The target was an anti-sigma regulatory factor (Ser/Thr protein kinase) from Streptosporangiales.

Target sequence: MLTPLRPAEAVHTPLGEDLAPLRELVRAFAVRAGLERSRADLLVLAVSEAAANVLEHARASGTVSLRSDADGVTVHVADEAGALTADHLRAAPRRPGHGGLGLRIIQRVCDRVRLDHPGGRTRLELFMGHRLNAA

Starting minibinder: GLIEDFLEDAKKNKKDFEKQLDKKSKKQLKDELKYLKLALKVLAEDILEEVEDEEAKKAQKEDIKTYKEVVKLYKKKLN

Predicted structure:
Amino acid sequence: MLTPLRPAEAVHTPLGEDLAPLRELVRAFAVRAGLERSRADLLVLAVSEAAANVLEHARASGTVSLRSDADGVTVHVADEAGALTADHLRAAPRRPGHGGLGLRIIQRVCDRVRLDHPGGRTRLELFMGHRLNAA
Amino acid sequence: GLIEDFLEDAKKNKKDFEKQLDKKSKKQLKDELKYLKLALKVLAEDILEEVEDEEAKKAQKEDIKTYKEVVKLYKKKLN
Repeated sequence: MLTPLRPAEAVHTPLGEDLAPLRELVRAFAVRAGLERSRADLLVLAVSEAAANVLEHARASGTVSLRSDADGVTVHVADEAGALTADHLRAAPRRPGHGGLGLRIIQRVCDRVRLDHPGGRTRLELFMGHRLNAA
Repeated sequence: GLIEDFLEDAKKNKKDFEKQLDKKSKKQLKDELKYLKLALKVLAEDILEEVEDEEAKKAQKEDIKTYKEVVKLYKKKLN
């Protein structure tokens, strides 16, 4: 039996007002988990935009968790105040000229995006898989 | 996110936004510029082509134009 190349890891942290440390954490985590550098950068972009959406409501009440396994890297961005909604995931309903660009980027670059409400809190799940075809 | 925040700030008061960039270190500017450029590429190359409504496409092109101005400003501050 072979030892897995990428054992499961988990990191949990509250959101701060400065997102640069978060971007560094996510990138390092994703690269260590085995994501290609370009895919790791796309995941960092998505996480940064999701975290910024949580912070826009003048609150630092959000959290981020990172997990890796054989399928890929999963990031949860949770909004304890409930600012994230299903409308944030929709392509269209924002005001013209500035609405929804970050969320559209998130949905375009991540392999999977889901929204759920564990314990009544709002949580955005961002998933980036390892390379298809086991490359 | 950075994308939406700068578009709003640049439309309101570009000079104040430029002053805020002057407070950032070159390391912060390089880091942010990396992801702003990646976002612009996705918006311009992937998302724009999916828009079918002509008025929505026109509005998105204007946002991309403003976003390119943001990228240019970051590059200016790094020189």

All structures and outcomes here came from computed predictions, not laboratory measurements.

The first candidate put glutamine in place of the binder's Glu4 and serine in place of Leu43. Glu4 had hydrogen-bonded to the backbone of target Gly100 and Leu101, while Leu43 had rested against target Leu101 and Ile105. The pair brought a decline in predicted binding. Gln4 only packed on target Gly99, and Ser43 hardly reached the hydrophobic pair. Either loss could have been responsible, and the starting design remained the baseline.

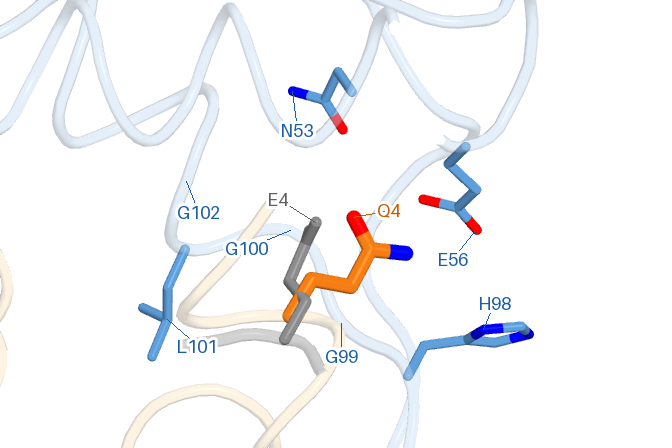
Glutamine (orange) in place of Glu4 (gray), near target Gly99, Gly100 and Leu101 (blue). Only one of the repeated predictions is pictured each time, with dashes for its possible hydrogen bonds; the description keeps to bonds found in a majority of the models.

Next came tyrosine in place of Leu2, whose backbone bonded to target Glu49, and leucine in place of Asp63, which grazed target Leu101. Predicted affinity was similar to the baseline's. Tyr2 lay against target Ala52, Asn53 and Glu56, and Leu63 against Leu101, but neighboring binder residues lost contacts, perhaps cancelling the gains.

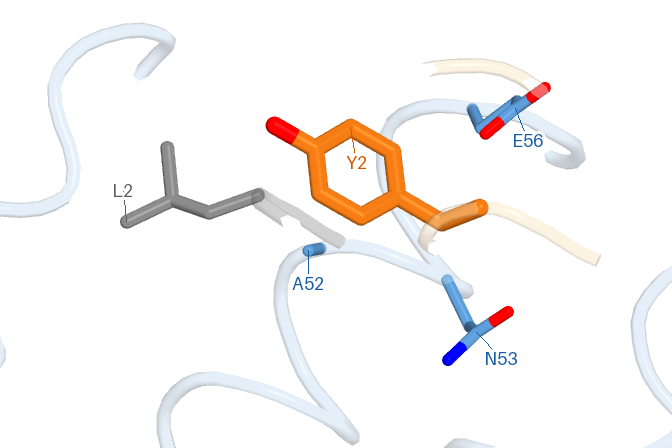
Tyrosine in place of Leu2 by target Ala52, Asn53 and Glu56, with the old binder overlaid on the new pose.

Glutamate in place of Asp46, a salt-bridge partner of target Arg108, was combined with asparagine in place of the peripheral Asp63. The computed binding was on par with the baseline. The longer acid kept the bridge, suggesting some latitude in length.

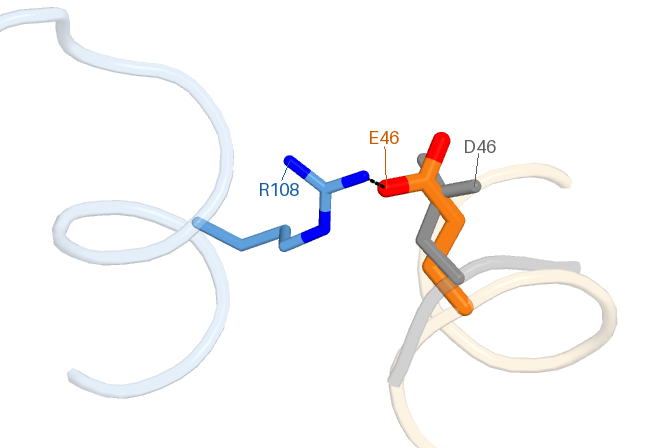
Glutamate in place of Asp46, beside target Arg108.

Lysine then went in place of Ala39, which touched target Leu45 from the binder's third helix. Modelled affinity was neither gained nor lost. Lys39 formed a salt bridge with target Glu49, but the binder's first residues lost their hold on Glu49 and Asn53, an apparently even trade.

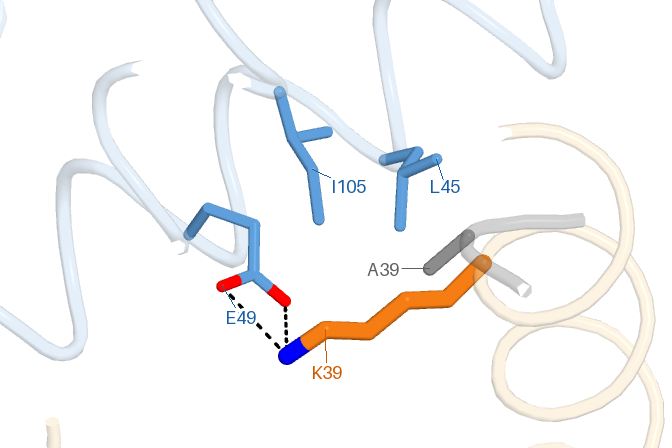
Lysine in place of Ala39, among target Leu45, Glu49 and Ile105.

Another candidate had methionine in place of Ile3, which packed on target Glu49 and Ile105, and aspartate in place of Glu50, which paired with target Arg108. These produced no shift in predicted binding. Met3 stayed against Glu49, and the shorter acid still reached the arginine.

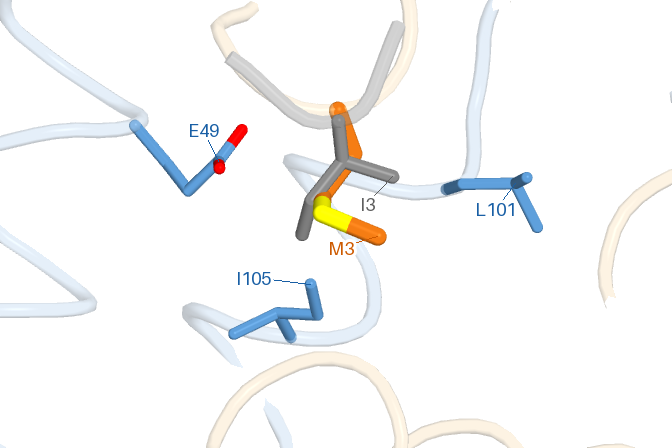
Methionine in place of Ile3, near target Glu49, Leu101 and Ile105.

Lysine in place of Ile3 was tried with aspartate in place of Val42, which lay against target Arg108 and Val109. Predicted affinity fell far below the baseline's, and no reliable bound arrangement emerged. Both substitutions put charges where hydrocarbon had met the target. The cost of stripping water from them was a plausible cause, though their shares could not be separated.

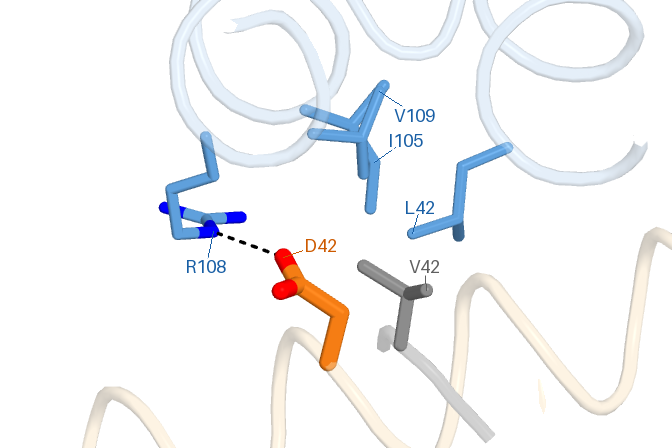
Aspartate in place of Val42, with target Leu42, Ile105, Arg108 and Val109.

Leucine in place of Glu4 changed the residue bonded to the target's glycine-rich segment. Binding was expected to match the baseline. Leu4 gave up those hydrogen bonds but packed on target Leu101, so nonpolar contact may have compensated.

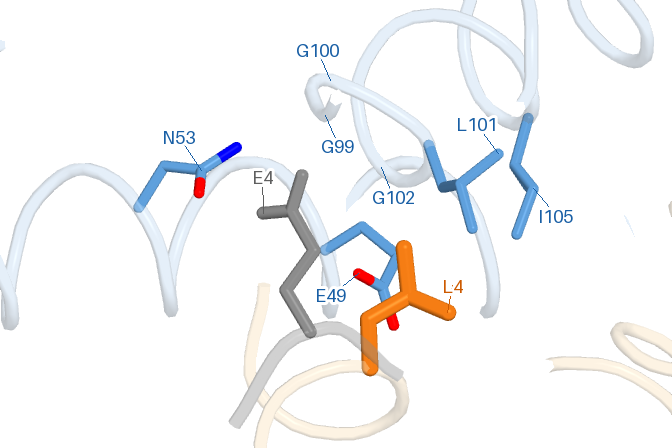
Leucine in place of Glu4, near target Gly100, Leu101 and Ile105.

Aspartate in place of the same Glu4 was paired with leucine in place of Val51, a loop residue that brushed target Arg104. No affinity was gained or lost in the prediction. Asp4 bonded to the backbone of target Gly100, Leu101 and Gly102, while Leu51 made no lasting contact. The starting design was still the baseline.

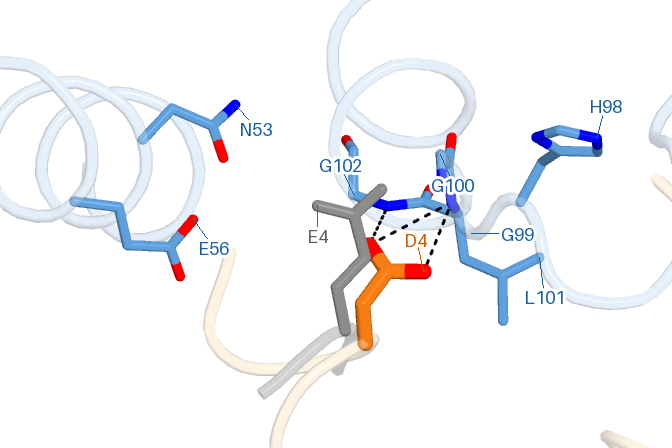
Aspartate in place of Glu4, beside target Gly99 through Gly102.

Tryptophan was introduced in place of Lys34, which formed a salt bridge with target Asp41. The result was an improvement in predicted binding, and this candidate became the baseline. Trp34 packed on target Asp41 and Val44. Covering that surface with a broad ring was probably worth more than an ion pair competing with water.

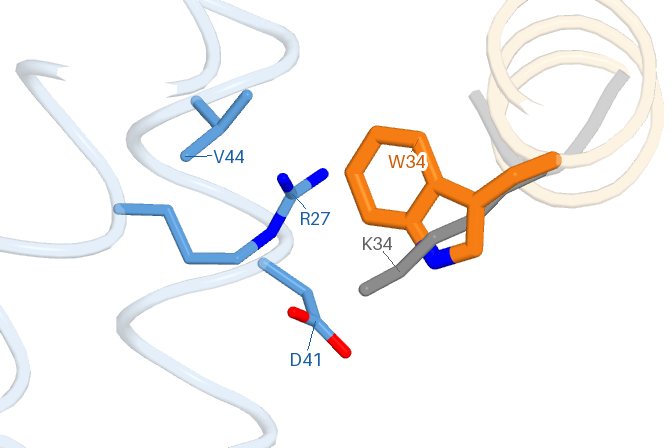
Tryptophan in place of Lys34, by target Arg27, Asp41 and Val44.

Phenylalanine followed in place of Leu2, which now nestled against target Leu19 and Ala52. Computed affinity was lower than the baseline's, and the substitution was dropped. Phe2 kept the backbone bond to target Glu49 but lost the packing, which may have explained the decline. Ring size alone was an unconvincing reason, since tyrosine had been tolerated in an earlier pair.

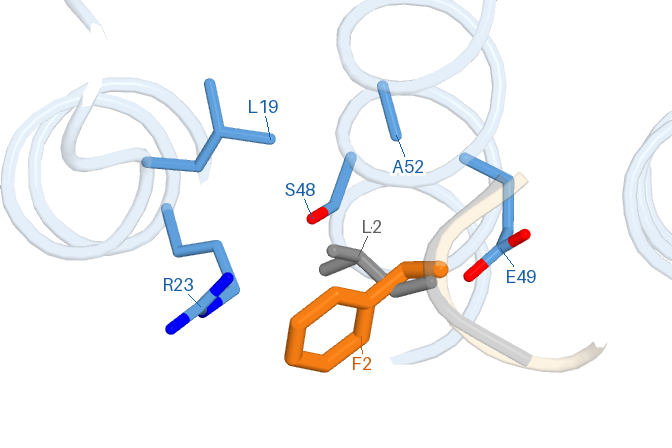
Phenylalanine in place of Leu2, near target Leu19, Glu49 and Ala52.

Methionine in place of Leu7 altered a first-helix residue that only skimmed target Leu101. The candidate was predicted to bind about as tightly as the baseline. Met7 was just as marginal a contact.

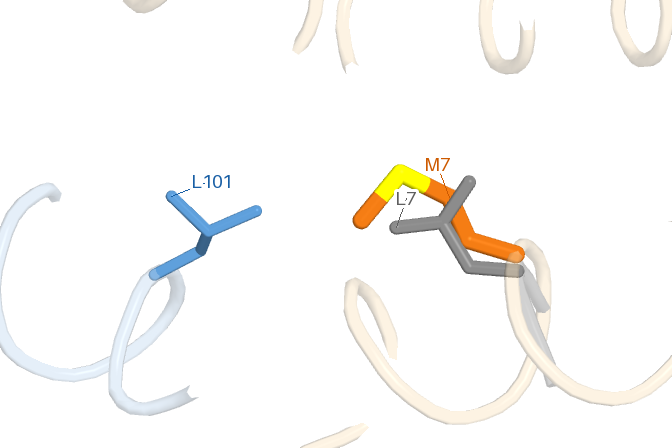
Methionine in place of Leu7, near target Leu101.

Aspartate in place of Glu4, which by now bonded to the backbone of target Gly100 through Gly102, returned alongside glutamate in place of Ala56, a fourth-helix residue with no regular target contact. Predicted affinity was gained, and both substitutions joined Trp34 in the baseline. Asp4 preserved the backbone bonds, while the binder's new Glu56 packed on target Arg94 and formed a salt bridge with Arg104. That pairing offered a likely explanation, but neither substitution was tested alone.

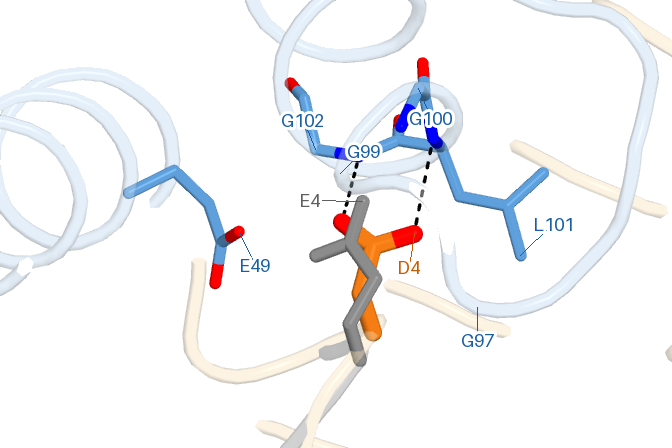
Aspartate in place of Glu4, with target Glu49 and Gly99 through Gly102.

Leucine was put in place of Lys11, which had no persistent contact with the target. It brought no shift in modelled binding. Leu11 likewise stayed out of the interface.

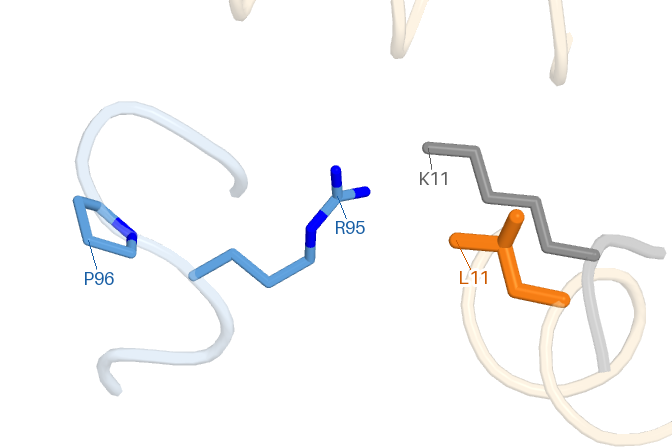
Leucine in place of Lys11, with target Arg95 and Pro96.

Isoleucine in place of Leu2, which touched target Ala52, came with lysine in place of Trp34, which covered target Asp41 and Val44. Predicted affinity was lower, so the baseline stood. Ile2 still packed on Ala52, and on Leu19, whereas Lys34 lost the ring's contacts and sat near the like charge of target Arg27. This agreed with the earlier gain from tryptophan alone, although isoleucine might have contributed.

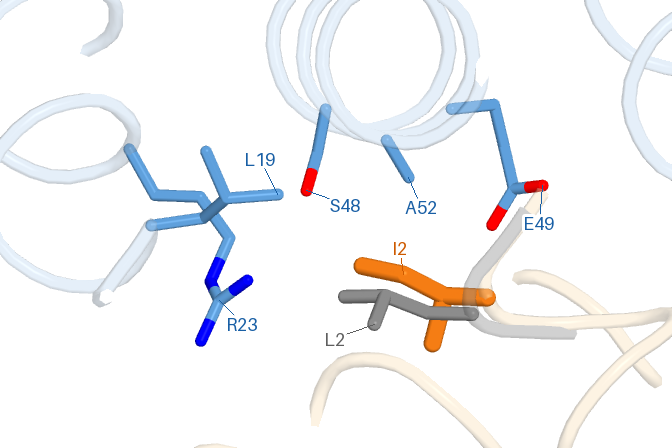
Isoleucine in place of Leu2, near target Leu19, Glu49 and Ala52.

Leucine in place of Tyr35 accompanied methionine in place of the peripheral Asp63. Tyr35 had packed on target Arg23, Leu45, Ser48 and Glu49, hydrogen-bonding to all but the arginine. The candidate was expected to bind more loosely and was set aside. Leu35 kept much of the packing but none of the hydrogen bonds, and Met63 touched target Leu101. Losing the tyrosine hydroxyl was a reasonable suspect, though the paired change left this unproven.

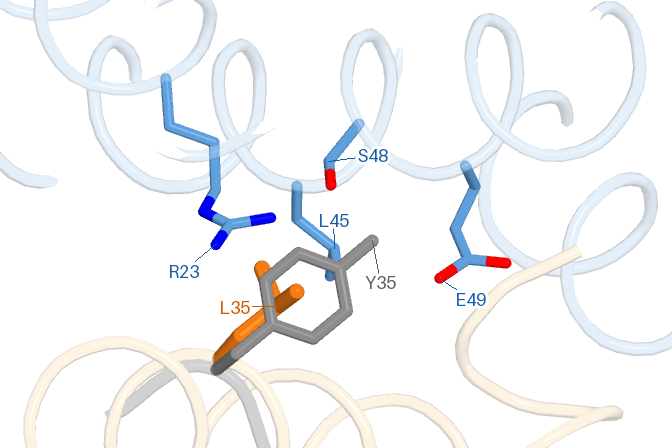
Leucine in place of Tyr35, among target Arg23, Leu45, Ser48 and Glu49.

Aspartate went in place of the binder's own Glu49, which had no sustained contact with the target. Computed affinity was neither gained nor lost. Asp49 also stayed clear of the target, and the baseline was retained.

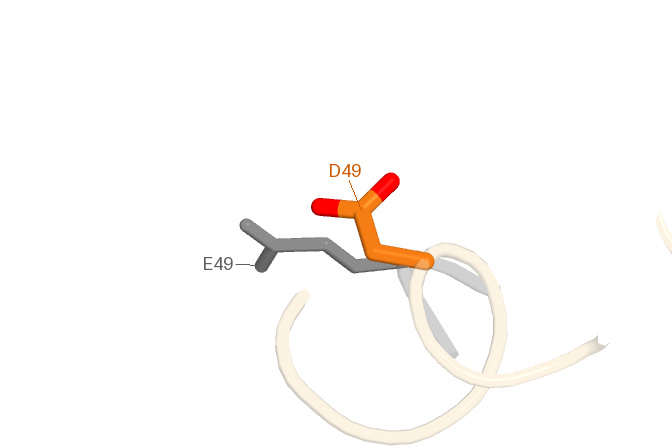
Aspartate in place of binder Glu49, with no target residue close enough to draw.

The best design therefore carried Asp4, Trp34 and Glu56. It had a confidently modelled interface and was predicted to bind far better than the start.

Final sequence: GLIDDFLEDAKKNKKDFEKQLDKKSKKQLKDELWYLKLALKVLAEDILEEVEDEEEKKAQKEDIKTYKEVVKLYKKKLN

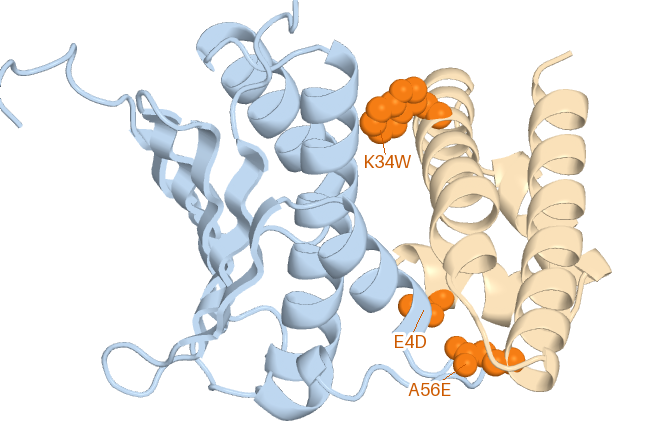
The final complex, with the target pale blue, the binder pale orange and the side chains changed from the start as orange spheres.

The predictions favored a binder that laid its third helix along the target's nonpolar surface: tryptophan at 34 over target Asp41 and Val44, tyrosine at 35 bonding around Ser48 and Glu49, and aliphatic side chains at 38, 42, 43 and 47 against Leu42, Leu45, Ile105 and Val109. At the binder's N-terminus, the favored design kept leucine at 2, a hydrophobic residue at 3, and an acid at 4 facing the backbone of target Gly100 through Gly102, although leucine had also served there. Acids at binder positions 46, 50 and 56 met target Arg108 and Arg104.

The predictions disfavored phenylalanine at 2, lysine rather than tryptophan at 34, and charges introduced together at 3 and 42. Pairs that removed Tyr35 or Leu43 also fared worse, while substitutions at the fringe, such as at 7, 11 and 49, offered no predicted gain.